The target is human aspartate dehydrogenase domain-containing protein (ASPDH).

Target sequence: MADRGPWRVGVVGYGRLGQSLVSRLLAQGPELGLELVFVWNRDPGRMAGSVPPSLQLQNLAALGERRPDLVVEVAHPKIIHESGAQILRHANLLVGSPSALSDQTTERQLLEASQHWDHAVFVARGALWGAEDIRRLDAAGGLRSLRVTMATHPDGFRLEGPLAAAHSPGPCTVLYEGPVRGLCPFAPRNSNTMAAAALAAPSLGFDGVIGVLVADTSLTDMHVVDVELSGPRGPTGRSFAVHTRRENPAEPGAVTGSATVTAFWQSLLACCQLPSRPGIHLC

Starting nanobody, numbered sequentially along the chain: QVQLQESGGGLVQPGSSLRLSCAASGFTFSNQFMHWVRQAPGKGPEWVSNINSGGDETQYKTSVKGRFSISRDNPSKTLYLQMNSLRPEDSAVYYCATELSQMAFDSRGQGTQVTVSS

Computed backbone of the complex, before any changes:
């Protein structure tokens, strides 16, 4: 017997990832014990003709009337900043925009709401390969550095503030190199894998994990993520080290690669299998 | 309330060394990551290095790794940046910071000027 009958799922955001999740929930959800109960988008017109009217939520503040068990955010960190605690009043939350957690006020508010209403904050690992291995190494005191480099075509960036004005004079330009916390506000849609890494490695956190954002005009149909980590120096002066390189096919100009869409679906399914408990959990 | 005072800058020739200091007060220094940030004229702020609260984890921007060394002395509430093999592109005002958030200057001192020219 399932822990709860069909899980009632709400989707917040109807961009590329939201559309994919809604399509999969409608087609495969019932057989997996999942029921889509609402879709909300900032622009309701995006849903017209593709989301059944009975599932269209017009006002996010009314989400409790749909009695969701899980709300999946696939919109933007701003939704987490503005509505995350309200969502947690009514349901577990799967955060698709973990860059929002670089803001310490937001993180505190989510933790407080999670504890008060006894709902979990789940965070999708996105394109981060090896998240569990990173968590285990960090917990054992064996992680001394973690650097995440994201490279994509300039058209795949959605940058804000000083980074929006950045000039890319060559075919391969480093737009940012520094703590993940300093990047997330200016690359809220392009820093989610880095934010997931910061959450996987709490000994380093958002200030200790280094993010590198690279514009590469040769990457017309690919997103590349390099994760480099090392442990303490041993007696010989050498350190344990791992370098992984993930190449993720992407449509030209896409913010999210196609393999990331599939990985997010798997994170959603995993969240429904996990015990619901307060706190922030990678899934 | 947070007070940060940078010192140790100067005008030097390429290949020279400088040691920057940052005196901190108004917060619990030993509980904070500390950062060095620099800003050249007409350019945005650029992160250079950081160090964790215990001083055993350090990170560097790729362009300075191997030439710069960050350190801290928690009893004296002082942060340091040893800069070796200085290049003209290292010329900037150098700031220390307790938190690197949105590239804001809220927790920065007045900075110390480093000029590398022949």
């Amino acid at each position: 017997m399932a822990d709860r009958g069909p899980w009632r799922v709400g989707v917040v955001g109807y961009g590329r990832l939201g559309q994919s999740l809604v399509s999969r929930l409608l087609a495969q959800g019932p057989e997996l014990g999942l029921e889509l109960v609402f879709v909300w988008n900032r622009d309701p017109g995006r849903m017209a003709g593709s989301v059944p009217p009975s599932l269209q939520l017009q006002n996010l503040a009314a989400l409790g009337e749909r009695r969701p068990d899980l709300v999946v955010e696939v919109a933007h960190p701003k939704i987490i900043h503005e509505s995350g605690a309200q969502i947690l009043r009514h349901a577990n939350l799967l955060v698709g925009s973990p860059s929002a957690l670089s803001d310490q006020t937001t993180e505190r508010q989510l933790l407080e709401a999670s504890q008060h209403w006894d709902h979990a904050v789940f965070v999708a690992r996105g394109a981060l390969w090896g998240a569990e291995d990173i968590r285990r190494l960090d917990a054992a005191g064996g992680l001394r550095s973690l650097r995440v480099t994201m490279a994509t075509h300039p058209d795949g960036f959605r940058l804000e503030g000083p980074l929006a004005a950045a000039h890319s004079p060559g075919p391969c330009t480093v737009l940012y190199e520094g703590p993940v916390r300093g990047l997330c506000p200016f690359a809220p849609r392009n820093s989610n894998t880095m934010a997931a890494a910061a959450l996987a490695a709490p000994s380093l956190g958002f200030d200790g994990v280094i993010g590198v954002l690279v514009a590469d005009t040769s990457l017309t149909d690919m997103h590349v993520v390099d994760v480099e980590l090392s442990g303490p120096r041993g007696p010989t002066g050498r350190s344990f080290a791992v370098h992984t390189r993930r190449e993720n096919p992407a449509e030209p100009g896409a913010v999210t690669g196609s393999a990331t869409v599939t990985a997010f679906w798997q994170s959603l399914l995993a969240c429904c299998q996990l015990p619901s408990r307060p706190g922030i959990h990678l899934c | 309330q947070v007070q940060l005072q940078e010192s140790g800058g100067g005008l030097v020739q390429p290949g020279s060394s400088l040691r920057l200091s940052c005196a901190a007060s108004g917060f619990t220094f030993s509980n904070q990551f500390m950062h060095w940030v620099r800003q050249a004229p007409g350019k945005g702020p650029e992160w250079v290095s950081n160090i964790n609260s215990g001083g055993d984890e350090t990170q560097y921007k790729t362009s300075v790794k191997g030439r710069f060394s960050i350190s801290r002395d928690n009893p004296s509430k002082t942060l340091y940046l040893q800069m070796n093999s200085l290049r003209p592109e290292d010329s900037a005002v150098y700031y220390c910071a307790t938190e690197l958030s949105q590239m804001a200057f809220d927790s920065r001192g007045q900075g110390t000027q480093v000029t590398v020219s022949s």

All structures and binding effects described here are predicted by a model, and none is an experimental result.

## Trial 1: Position 102

Replacing Q with P at position 102, in the binder's CDR3 loop, gives a predicted gain. The glutamine only grazes target G182, P185 and F186, whereas the proline rests against F186. Its nonpolar ring plausibly suits that aromatic surface better than a polar amide does. This design becomes the reference, the best so far, against which the next trial is judged.

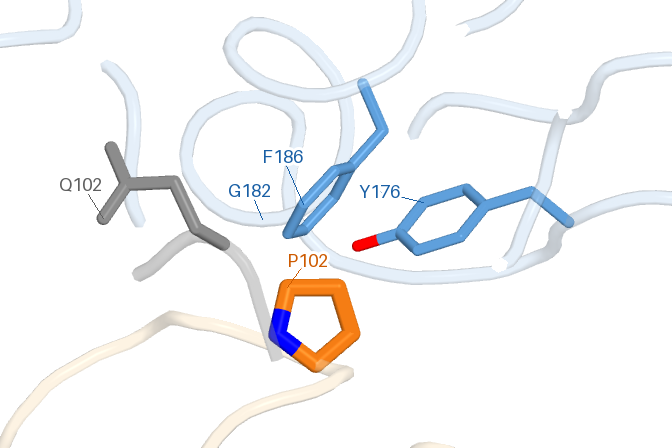
Q to P at position 102 near target Y176, G182 and F186, with the old side chain gray, the new one orange and target residues blue. Dashes in these pictures mark polar contacts in a single prediction; the description keeps to bonds found in a majority of the models.

## Trial 2: Position 59

Q to T at position 59, in CDR2, causes a large predicted loss. Both side chains contact target I210, and binder H35 and P102 even pick up contacts with target P179 and P162, respectively. The contacts therefore do not explain the loss. The reference keeps Q59.

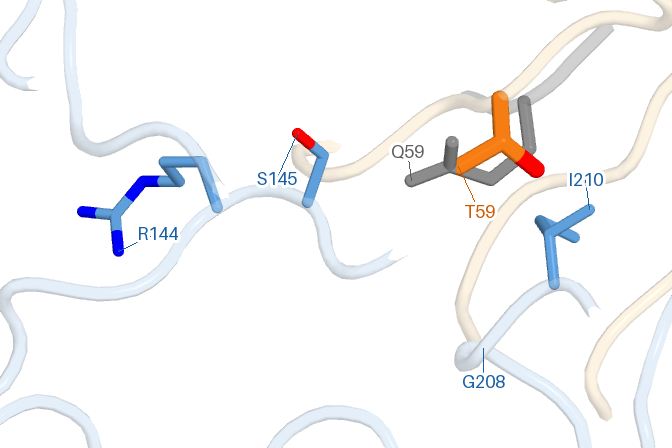
Q to T at position 59, with target R144, S145, G208 and I210.

## Trial 3: Position 50

With N to D at position 50, also in CDR2, predicted affinity decreases sharply. The asparagine hydrogen-bonds to the backbone of target D207, while the aspartate variant cannot be placed reliably on the target. Aspartate has a similar shape, but it lacks the amide's hydrogen-bond donor and would bring negative charge near D207, either of which could be responsible. N50 stays.

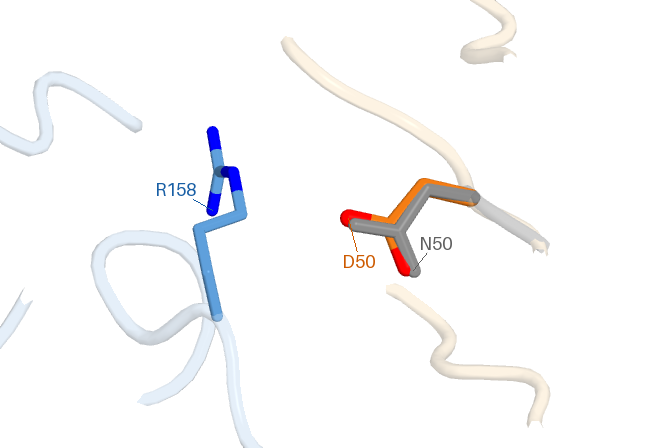
N to D at position 50, with the old binder overlaid on the new pose and target R158 drawn.

## Trial 4: Position 100

L to D at position 100, in CDR3, leaves predicted affinity about the same. The leucine lies against target P179; the aspartate merely brushes target Q104. Binder P102 loses its contact with target F186, but binder H35, E57 and E99 gain contacts with target P179, L204 and Q104, respectively. These shifts may offset one another, and the reference is unchanged.

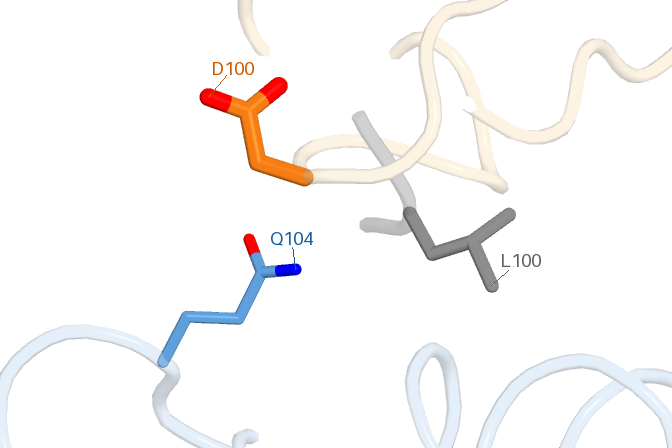
L to D at position 100, with the old binder overlaid on the new pose near target Q104.

## Trial 5: Positions 33 and 59

Together, F to W at position 33 in CDR1 and Q to N at position 59 yield a predicted gain. The partners stay the same: target D207 and G208 for position 33, and target I210 for position 59. Tryptophan offers a broader ring, and asparagine keeps the amide that threonine lacks, but neither replacement can be credited alone. Both enter the reference.

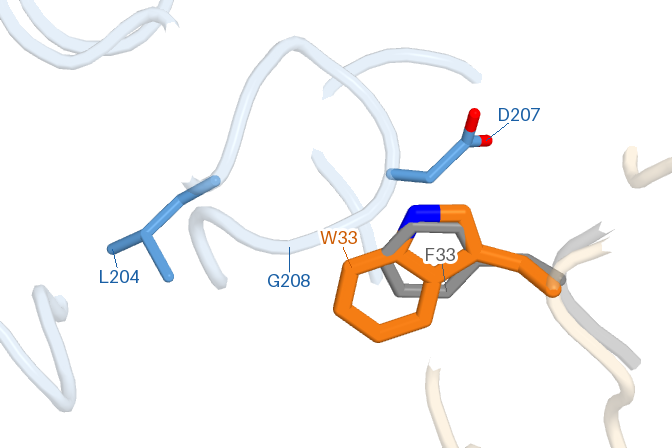
F to W at position 33, with target L204, D207 and G208.

## Trial 6: Position 59

A large predicted loss follows from N to W at position 59. The asparagine sits against target I210, whereas tryptophan leaves the model with no dependable binding arrangement. Since threonine also fares badly, this site seems to prefer a slender amide to a beta-branched or bulky side chain. N59 is retained.

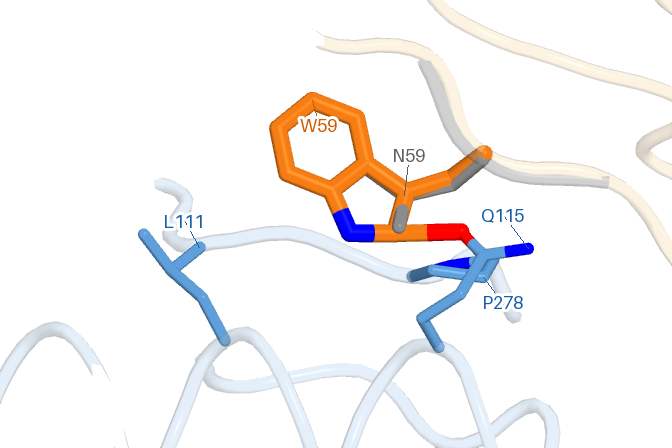
N to W at position 59, with the old binder overlaid on the new pose and target L111, Q115 and P278 drawn.

## Trial 7: Positions 33 and 100

Combining W to S at position 33 with L to S at position 100 greatly decreases predicted affinity. Binder S33 keeps target D207 but loses G208, and S100 trades target P179 for glancing contact with Q104 and R181. Among other shifts, binder Y60 loses its backbone hydrogen bond to target R147, and binder E99 approaches the like-charged target D207. Removing two large nonpolar side chains probably costs packing, though their effects are not separated here. Neither replacement is kept.

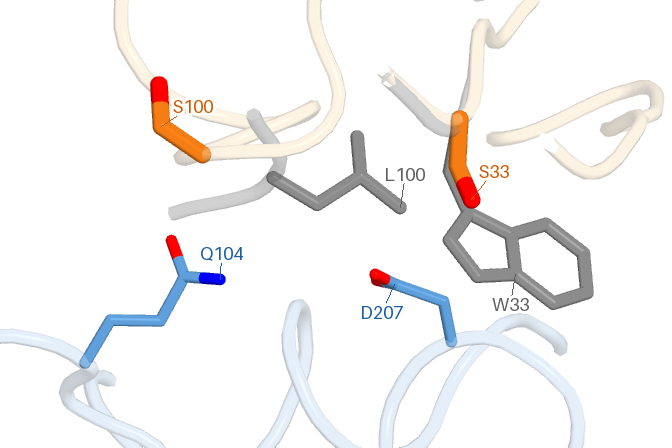
W to S at position 33 and L to S at position 100, with the old binder overlaid on the new pose near target Q104 and D207.

## Trial 8: Positions 57 and 100

With E to Y at position 57 in CDR2 and L to A at position 100, predicted affinity increases. The glutamate hardly reaches target S203 and L204, while the tyrosine settles against both and against R144. Alanine preserves the contact with target P179. The added aromatic packing is a tempting explanation, but this paired trial cannot establish it. The reference takes both replacements.

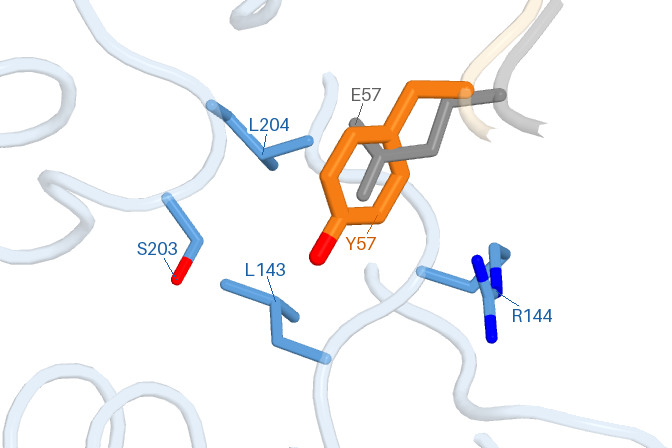
E to Y at position 57, with target L143, R144, S203 and L204.

## Trial 9: Position 100

A to W at position 100 makes no appreciable difference to predicted affinity. The tryptophan keeps target P179 and adds a hydrogen bond to target Y176, while binder W33 and P102 also gain contacts. More contacts, then, need not mean a better design. A100 remains.

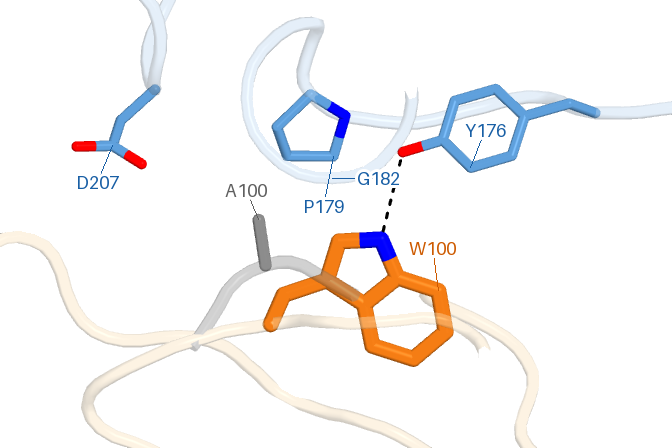
A to W at position 100, with target Y176, P179, G182 and D207.

## Trial 10: Position 56

After D to E at position 56, in CDR2, predicted affinity holds steady. The aspartate's backbone hydrogen-bonds to target R144, whereas the glutamate makes no lasting contact. That bond may be dispensable, or balanced by new contacts from binder A100 to target R181 and binder M103 to target L163. The reference keeps D56.

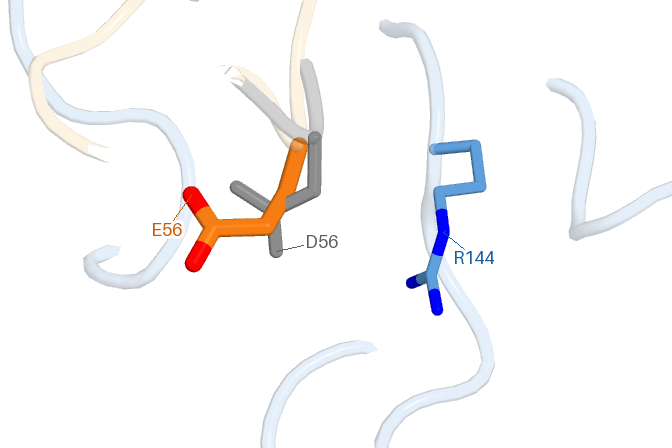
D to E at position 56, with target R144.

## Trial 11: Position 103

M to L at position 103, in CDR3, is predicted to be roughly neutral. The methionine touches target P162 and F186; the leucine keeps F186 but exchanges P162 for L163 and Y176. Neighboring binder residues also gain contacts, without a net benefit. These similarly sized hydrophobic side chains appear interchangeable here, and M103 stays.

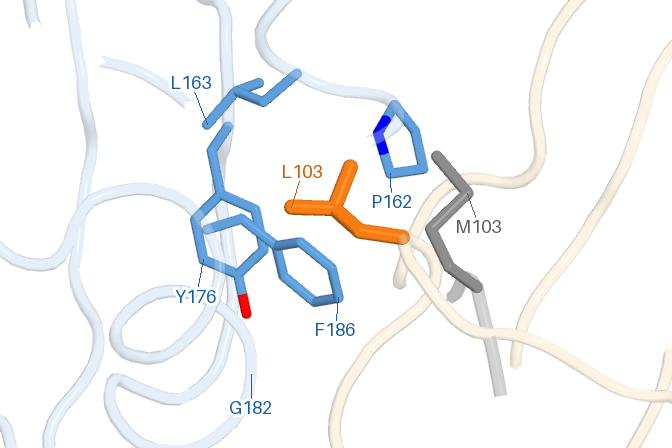
M to L at position 103, with target P162, L163, Y176, G182 and F186.

## Trial 12: Position 103

M to W at position 103 brings a slight predicted gain. Tryptophan spans target P162, L163, Y176 and F186, a largely hydrophobic patch that methionine and leucine each cover only in part. Binder A100 and P102 also gain contacts with target R181 and Y176, respectively. Fuller coverage may explain the small advantage, and W103 joins the reference.

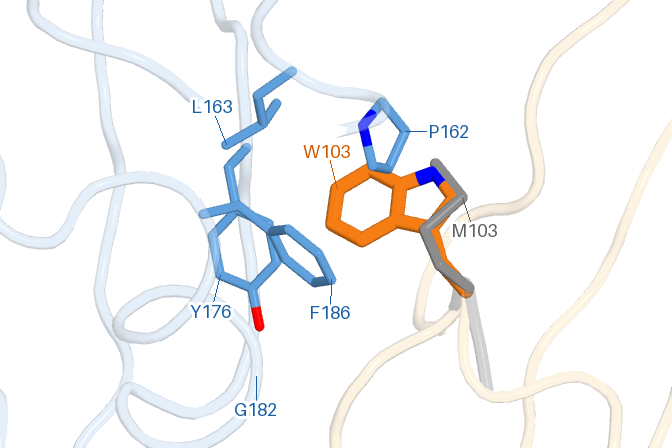
M to W at position 103, with target P162, L163, Y176, G182 and F186.

## Trial 13: Position 57

Y to E at position 57 restores the starting residue with little change in predicted affinity. The glutamate keeps target L204 but loses R144 and S203. Hydrogen bonds from binder N59 to the target G208 backbone and from binder Y60 to target R147 disappear, while binder T62 gains one to R147. Tyrosine thus seems unnecessary in this background, which cautions against crediting it for trial 8. The reference retains Y57.

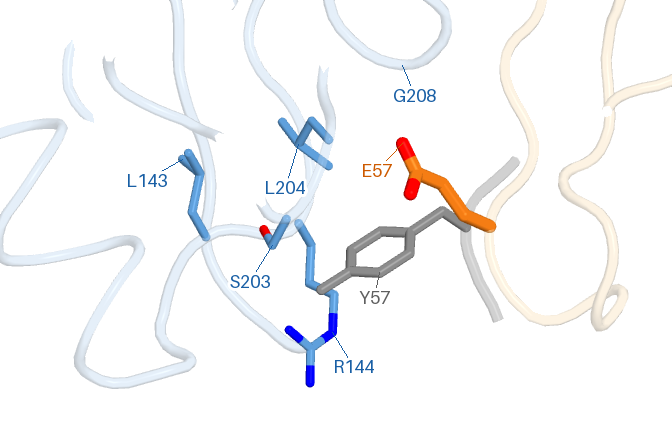
Y to E at position 57, with target L143, R144, S203, L204 and G208.

## Trial 14: Position 35

H to N at position 35, in CDR1, produces neither a clear predicted gain nor a loss. The histidine skims target P179 and D207, and the asparagine skims only P179, suggesting that neither contributes much. Target R147 again switches its hydrogen bond from binder Y60 to T62, and binder A100 loses target R181. H35 stays.

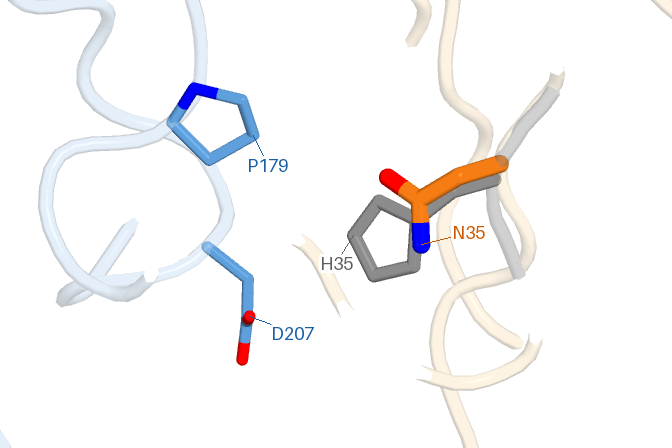
H to N at position 35, with target P179 and D207.

## Trial 15: Position 35

With H to W at position 35, predicted affinity is essentially unchanged. The larger ring makes firmer contact with target D207, and binder W47 and K61 gain packing against target E177. Position 35 appears to tolerate quite different sizes without rewarding them. The reference stands.

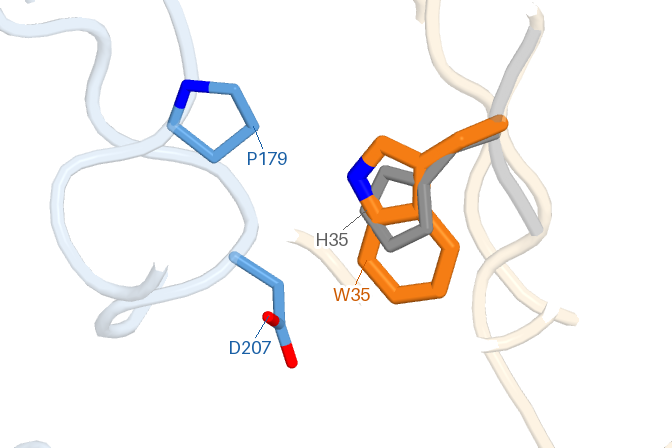
H to W at position 35, with target P179 and D207.

## What ASPDH wants from a binder

The best design overall comes from trial 12. It carries W33, Y57, N59, A100, P102 and W103, with a confidently modelled interface and a large predicted gain over the start.

Final sequence: QVQLQESGGGLVQPGSSLRLSCAASGFTFSNQWMHWVRQAPGKGPEWVSNINSGGDYTNYKTSVKGRFSISRDNPSKTLYLQMNSLRPEDSAVYYCATEASPWAFDSRGQGTQVTVSS

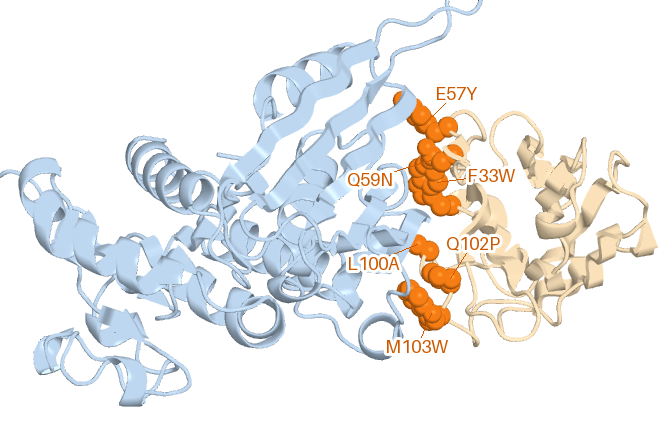
The final complex, with the target pale blue, the binder pale orange and side chains that differ from the start as orange spheres.

The predictions favor amides at binder positions 50 and 59, where asparagines hydrogen-bond to the backbone of target D207 and G208. An aromatic residue at binder position 33 covers the same loop. In CDR3, they favor proline at 102 and a hydrophobic residue at 103, with tryptophan slightly ahead, facing target P162, L163, Y176 and F186.

The binder's framework also carries the interface, although no trial varies it. W47 lies against target G178, P179 and I210, and the Y60 backbone bonds to target R147. Binder K61 and T62 engage target E177 through a salt bridge and hydrogen bonds.

Binder positions 35, 56, 57 and 100 tolerate the single replacements tried. The predictions argue against aspartate at 50, threonine or tryptophan at 59, and serine at both 33 and 100 together.